Researcher: An arginine on one of the target's helices faces a pair of aspartates in our nanobody. The target is a DUF3572 domain-containing protein from Hyphomicrobiales, possibly just one domain of it.

Target sequence: MQHFQEEPENSASEQDLAIAILVWLSREPEMLSRFCALSGVEAGQLRALAGDPGFARAMIGFIAGHEPTLMAFCSDNDIAPETVSRAWQRLEYGHGGDE

Starting nanobody: EVQLVESGGGLVQAGGSLRLSCAASGFNLGTLIPYWYRQAPGKEREWVAAISDDGMAYYADSVKGRFTISRDNSKNTVYLQMNSLKPEDTAVYYCNVPRYGRVVGGIYYWGQGTQVTVSS

Structure prediction before any mutation:
Amino acid sequence: MQHFQEEPENSASEQDLAIAILVWLSREPEMLSRFCALSGVEAGQLRALAGDPGFARAMIGFIAGHEPTLMAFCSDNDIAPETVSRAWQRLEYGHGGDE
Amino acid sequence: EVQLVESGGGLVQAGGSLRLSCAASGFNLGTLIPYWYRQAPGKEREWVAAISDDGMAYYADSVKGRFTISRDNSKNTVYLQMNSLKPEDTAVYYCNVPRYGRVVGGIYYWGQGTQVTVSS
Repeated sequence: MQHFQEEPENSASEQDLAIAILVWLSREPEMLSRFCALSGVEAGQLRALAGDPGFARAMIGFIAGHEPTLMAFCSDNDIAPETVSRAWQRLEYGHGGDE
Repeated sequence: EVQLVESGGGLVQAGGSLRLSCAASGFNLGTLIPYWYRQAPGKEREWVAAISDDGMAYYADSVKGRFTISRDNSKNTVYLQMNSLKPEDTAVYYCNVPRYGRVVGGIYYWGQGTQVTVSS
């Protein structure tokens, strides 16, 4: 048994959250339109975005950077907004690594 | 009480296929998003695939077109069909099912992993 534990807040957790955001965007036409306008990504390319190196930062940053969007995502997915805020902080300050 | 058990790994020649399974117990997959990750010796764990509750699949560029993730909620199980396997696919494969809710940071379940070895 290699690892049987709750996952600490690492890069894996940011990727998981980013995928959840992508899934949400795929079902939210208004938010998807805003994301595409800001990022320059076409809606048809959205699923392919998951493979990009900057994916987690793009998804989490988009949500964290606009409180009404953050609250809508969190409400729809039953996620504490602090989960997103802390993930964003880790991505911004990953070099520090402090708790 | 909560468990994820991966199986289906093994030794296979390049170009071959394997089907991995991840059986969940102690909770229902329901609307959760299961993920496959892999870790090769000396490398960081990397994301491979994810599947939403309505069946939309997402893949890393390195496996797109060759791997297919699927789910069967009636069996509480997630699958990864791996075709056209390459030596660089050699890794321990893990499934992961995050559960968020009101717990900040969420709760993650990981299996023990299943070894996939692709020989030339």

How do they fit together?

Modeller: All the structures and binding effects here are computed, and experiments might show something different. Numbering runs sequentially along each chain, without an antibody scheme.

That arginine is target Arg27, which forms salt bridges with binder Asp53 and Asp54 in CDR2. Binder Ile33, Tyr35, Trp47 and Tyr58 cover a largely nonpolar patch that includes target Ile19, Ala20, Leu22 and Val23. Binder Tyr35 and Tyr37 hydrogen-bond to target Asp16, and CDR3 reaches target Leu17 and the stretch from Asp78 to Arg86. Each round is compared with the template, the best design up to that point.

Researcher: The first round combines Ala57Thr in CDR2 with Gly106Pro in CDR3. What happens?

Modeller: The pair is predicted to boost binding and becomes the template. Ala57 only grazes target Arg47, whereas threonine brings a hydroxyl and hydrogen-bonds to that arginine through both side chain and backbone. Pro106, like the glycine, just brushes target Thr83, though it may stiffen the loop. The gain comes despite lost hydrogen bonds from binder Tyr100 to target Leu17 and binder Gly101 to target Asp78. Neither mutation can be credited alone.

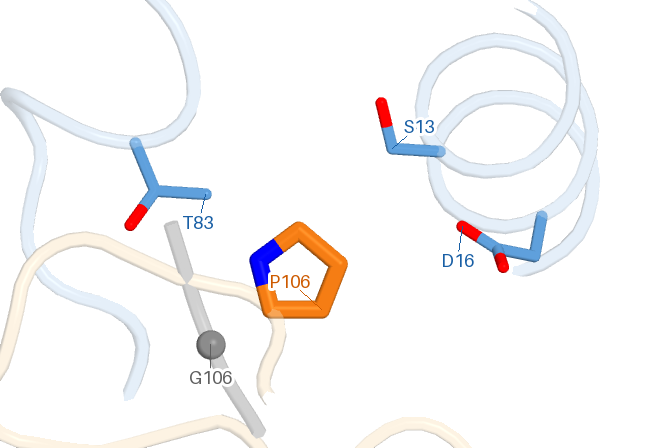
Gly106Pro near target Ser13, Asp16 and Thr83, with the old side chain gray, the new one orange and target residues blue. Here and below, any dashes link polar atoms that lie close in one sampled model; only those that persist from model to model count as bonds in the text.

Researcher: What about Tyr58Leu, in CDR2?

Modeller: Predicted affinity is about level, so the template stays. Tyr58 lies against target Ile19, Leu22, Val23, Arg47 and Ala50, and leucine keeps all but Val23. The CDR3 hydrogen bonds just lost return, while binder Tyr37 loses its bond to the backbone of target Ala12. A sizeable hydrophobic side chain seems sufficient here, even without a ring.

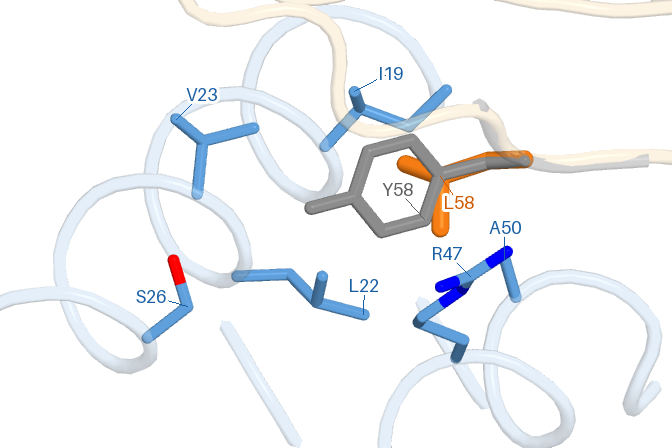
Tyr58Leu with target Ile19, Leu22, Val23, Arg47 and Ala50.

Researcher: And Asp53Arg with Gly101Gln?

Modeller: This variant is far less likely to bind, by the model, and is dropped. In the template, Asp53 pairs with target Arg27, and Gly101 makes a backbone hydrogen bond with target Ala80. The variant has no reliable pose, so its contacts are unknown. Arginine would replace attraction with repulsion, and glutamine might strain a turn suited to glycine.

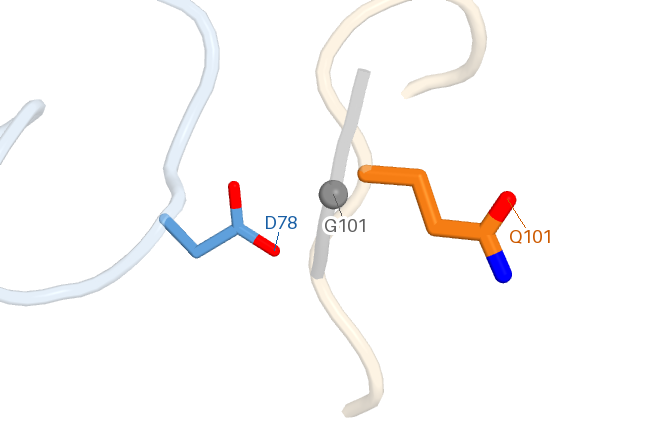
Gly101Gln beside target Asp78.

Researcher: How does Tyr58Ser fare?

Modeller: Predicted affinity falls sharply, and the tyrosine stays. The model cannot place this binder with confidence. Serine is small and polar, so it probably leaves the surface around target Ile19 and Leu22 uncovered, where both tyrosine and leucine reach it.

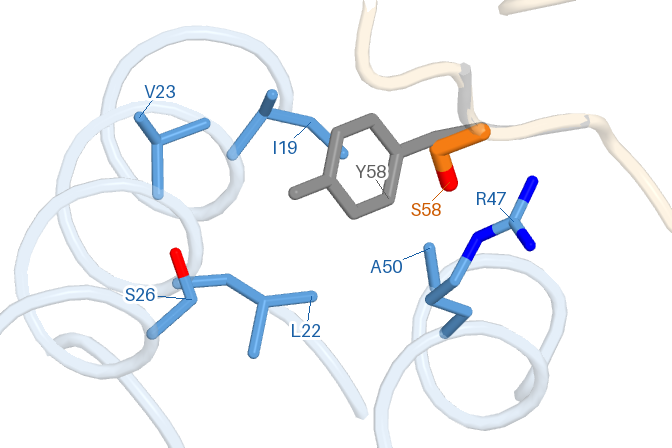
Tyr58Ser laid onto the template's pose, with target Ile19, Leu22, Val23 and Arg47.

Researcher: What does Asp53Tyr do alongside Tyr108Gln in CDR3?

Modeller: The combination is far inferior by the score and is set aside. Tyr53 finds no lasting partner in place of the salt bridge to target Arg27. Gln108 trades the tyrosine's packing on target Pro8 and Ser13 for a hydrogen bond to target Asp16. The pose shifts, and binder Asp54 loses its salt bridge and Thr57 its bonds to target Arg47. The new bond apparently cannot make up for a loosened CDR2, though either mutation could cause the shift.

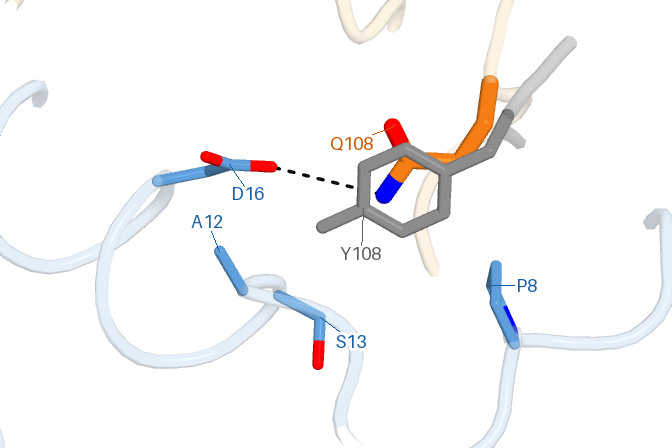
Tyr108Gln among target Pro8, Ala12, Ser13 and Asp16.

Researcher: Next come Tyr58Arg and Gly105Leu.

Modeller: The predicted effect is strongly negative, and neither is kept. No dependable pose emerges. Arginine would bring a charge onto the nonpolar patch that Tyr58 covers, close to target Arg47, which is a plausible cause. But leucine also adds bulk where Gly105 only skims target Thr83.

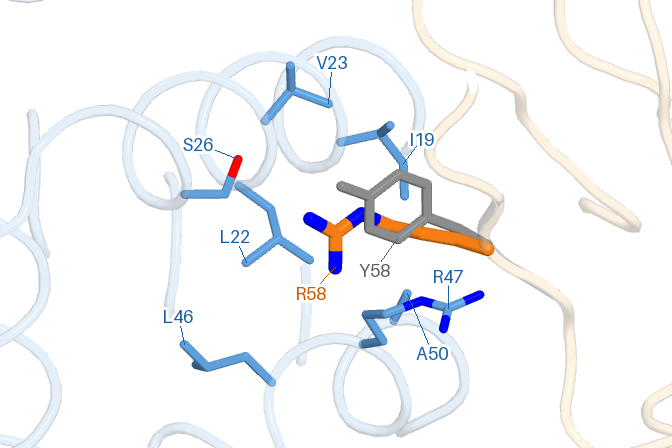
Tyr58Arg superimposed on the template's pose, with target Ile19, Leu22, Val23 and Arg47.

Researcher: What of Ile33Leu in CDR1 with Asp54Glu?

Modeller: They are predicted to diminish binding, so the template holds. Leu33 keeps the isoleucine's contacts with target Ala20 and Val23 and adds Ile19. Glu54 still lies against target Arg27, but the salt bridge is gone, suggesting that side-chain length matters as well as charge. That loss may outweigh gains elsewhere, including a hydrogen bond from binder Lys64 to the backbone of target Ala48, although the mutations are not separated.

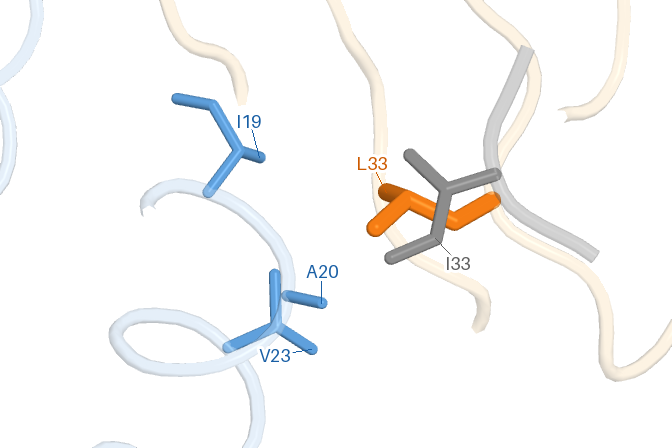
Ile33Leu facing target Ile19, Ala20 and Val23.

Researcher: And Tyr35Ile in CDR1 with Tyr58Trp?

Modeller: Predicted affinity falls a long way, and both are discarded. Ile35 still touches target Asp16 but loses the tyrosine's hydrogen bond to its backbone and the contact with target Ile19. Trp58 also gives up Ile19 while keeping its other neighbours. Binder Ala50 moves against Ile19, perhaps too small a substitute. The larger ring may fit poorly, but this round cannot apportion the loss.

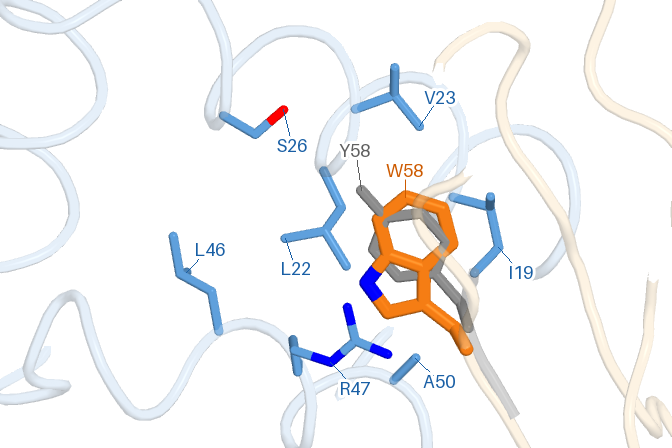
Tyr58Trp with target Ile19, Leu22, Val23, Arg47 and Ala50.

Researcher: Suppose Tyr58Ser is paired with Tyr59Ser?

Modeller: The result is much inferior by the score and is not adopted. There is no trustworthy pose. Tyr59 has only a glancing contact with target Gly51, and stripping the side chain at 58 already does comparable damage alone, so we learn little about 59.

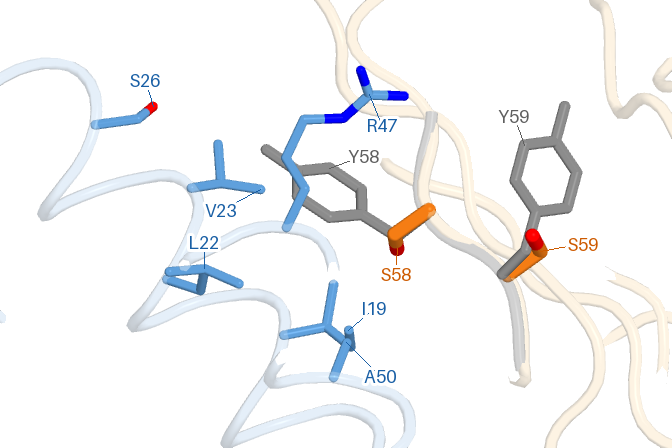
Tyr58Ser and Tyr59Ser laid onto the template's pose, with target Ile19, Leu22, Val23 and Arg47.

Researcher: And Tyr58Ser with Val104Asp in CDR3?

Modeller: This design is much less likely to bind, by the model, and the template is unchanged. Its placement is again uncertain. Val104 hardly reaches target Thr83, and whatever aspartate does there, it fails to offset the loss of Tyr58 from the hydrophobic patch.

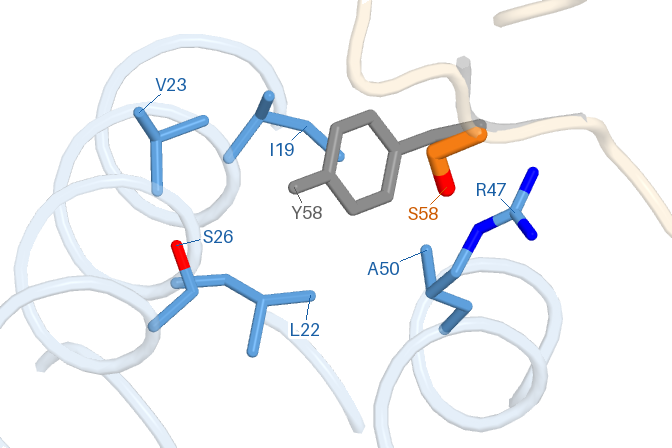
Tyr58Ser overlaid on the template's pose, near target Ile19, Leu22, Val23 and Ala50.

Researcher: What follows from Met56Ile in CDR2 with Val104Ser?

Modeller: Predicted affinity rises greatly, and this becomes the template. Ile56 rests on target Arg47, as methionine does. Ser104 gives up the valine's faint touch on target Thr83, and binder Tyr108 gains contact with target Glu9. These small changes do not explain so large a gain. Isoleucine is less flexible than methionine, and serine suits a position open to water, so either might contribute.

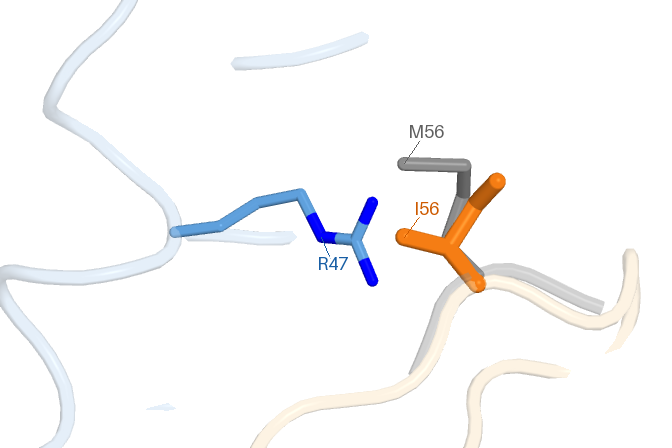
Met56Ile beside target Arg47.

Researcher: How about Asp53Ser with Tyr100Val in CDR3?

Modeller: The pair is predicted to diminish binding severely and is left behind. The model settles on no convincing pose. Serine lacks the charge that pairs with target Arg27, and valine is probably too short to cover target Ile79 and Thr83 as Tyr100 does. Separate parts of the interface are disturbed at once.

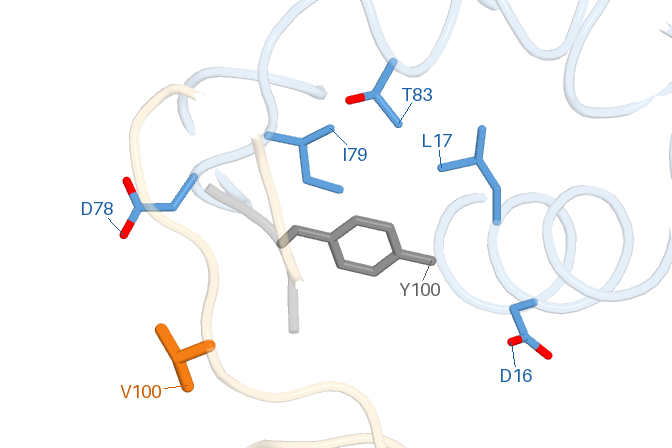
Tyr100Val laid onto the template's pose, with target Leu17, Asp78, Ile79 and Thr83.

Researcher: And Asp53Ala with Arg102Tyr in CDR3?

Modeller: Here the predicted effect is heavily negative, so the template stands. The pose is again unresolved. Both mutations remove a charged partner, Asp53 for target Arg27 and Arg102 for target Asp78. Every replacement of Asp53 so far accompanies a large drop, which suggests that the acid matters, but each comes with a second mutation.

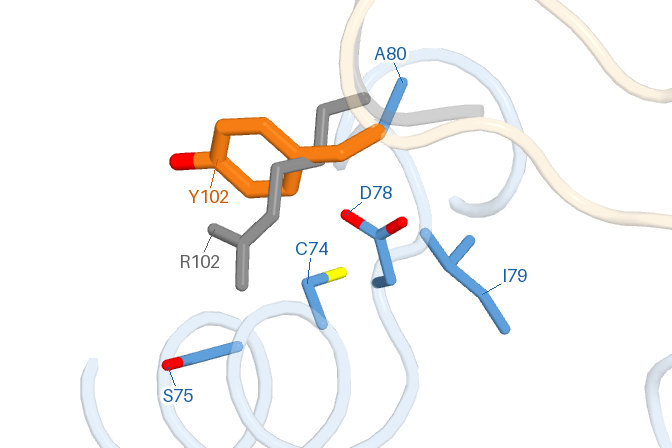
Arg102Tyr near target Ser75, Asp78, Ile79 and Ala80.

Researcher: What does Gly105Pro do?

Modeller: It is superior by the score and joins the template. Gly105 now only brushes target Arg86, and proline has no steady contact at all, while binder Tyr100 gains packing against target Leu17. The benefit therefore looks indirect. Proline restricts the backbone and, next to Pro106, may hold CDR3 in a shape that presents Tyr100 well.

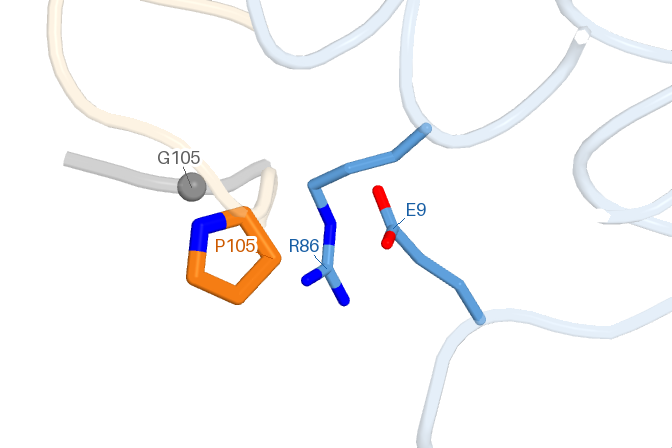
Gly105Pro with target Glu9 and Arg86.

Researcher: And Pro98Phe, also in CDR3?

Modeller: It is predicted to diminish binding greatly, and the proline stays. Both side chains sit against target Asp16. With phenylalanine, binder Asn96 gains a hydrogen bond to that aspartate, but binder Tyr100 comes away from target Thr83. A bulky ring and a freer backbone may disturb the loop, although the contacts change little for such a drop.

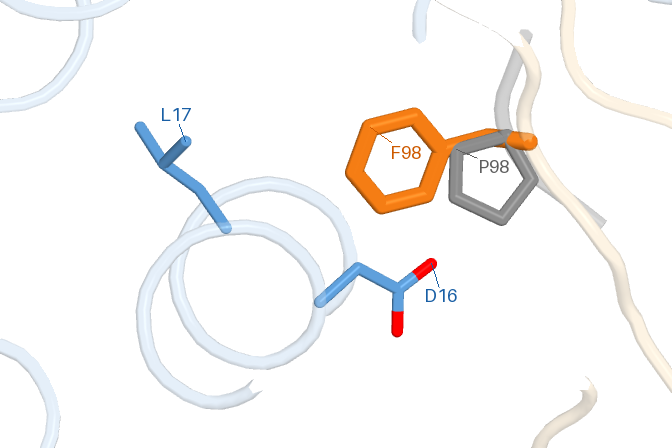
Pro98Phe beside target Asp16 and Leu17.

Researcher: What about Ile56Ser with Val103Tyr in CDR3?

Modeller: The predicted effect is roughly neutral, and the template is retained. Ser56 replaces packing on target Arg47 with a hydrogen bond, while binder Thr57 loses its side-chain bond to the same arginine, so the changes may cancel. Val103 scarcely meets target Ala80, and tyrosine finds no steady partner. Position 56 apparently need not be hydrophobic.

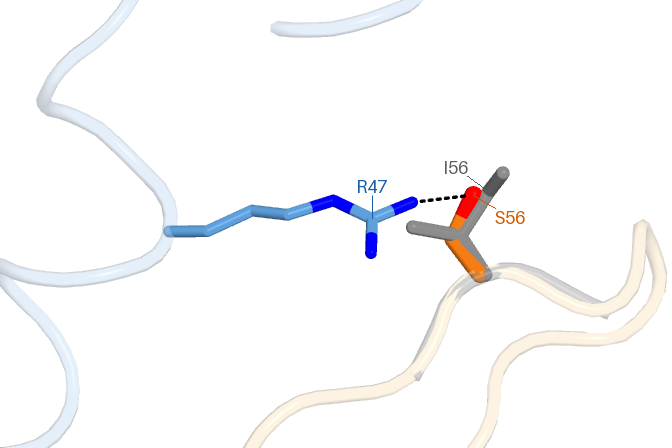
Ile56Ser next to target Arg47.

Researcher: And Tyr35Ser?

Modeller: Predicted affinity is essentially unchanged, so the template keeps its tyrosine. Serine loses the hydrogen bond to the backbone of target Asp16 and the packing on Ile19, leaving only a light touch on Asp16. Binder Ala50 moves against target Ile19, perhaps compensating, and binder Asp61 leaves target Gly51. So a well-connected residue can be dispensable. This casts some suspicion on Trp58 in the earlier Tyr35Ile pair, though the substitution and template differ.

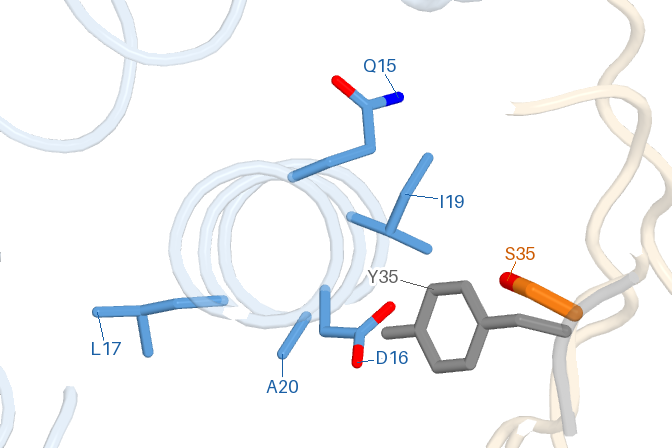
Tyr35Ser with target Gln15, Asp16, Leu17, Ile19 and Ala20.

Researcher: Which design is best overall?

Modeller: The one carrying Met56Ile, Ala57Thr, Val104Ser, Gly105Pro and Gly106Pro. It is far superior to the start by the score, and its interface is predicted with confidence.

Final nanobody: EVQLVESGGGLVQAGGSLRLSCAASGFNLGTLIPYWYRQAPGKEREWVAAISDDGITYYADSVKGRFTISRDNSKNTVYLQMNSLKPEDTAVYYCNVPRYGRVSPPIYYWGQGTQVTVSS

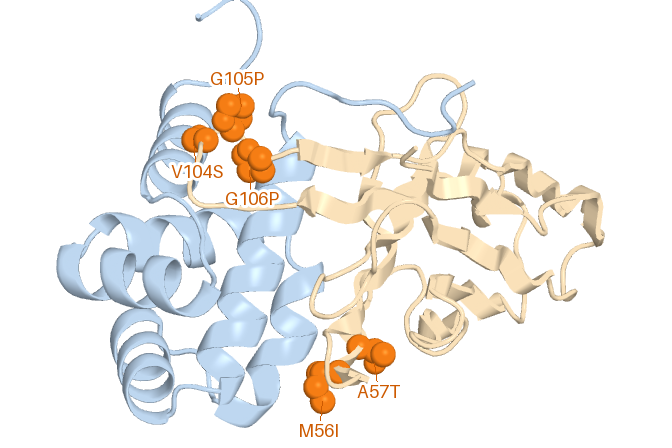
The final complex, with the target pale blue, the binder pale orange and side chains that differ from the start as orange spheres.

Researcher: So what does this target want from a binder?

Modeller: The predictions favor a sizeable hydrophobic side chain at binder position 58, tyrosine or leucine, over the patch around target Ile19 and Leu22. Binder Ile33 and Trp47 also cover this face. The predictions favor aspartates at binder 53 and 54 opposite target Arg27, and a hydrogen-bonding residue such as Thr57 by target Arg47, though that evidence comes from paired mutations. In CDR3, the favored design has Pro98 against target Asp16, Tyr100 across target Leu17, Ile79 and Thr83, Gly101 bonded to target Ala80, and Arg102 paired with target Asp78. Prolines at 105 and 106 probably support that loop, while binder positions 35, 56 and 103 show some tolerance.

The clearest things to avoid, by the model, are serine at 58 and phenylalanine at 98. Arginine or tryptophan at 58, a shortened side chain at 100, and changes that break the salt bridges are also suspect.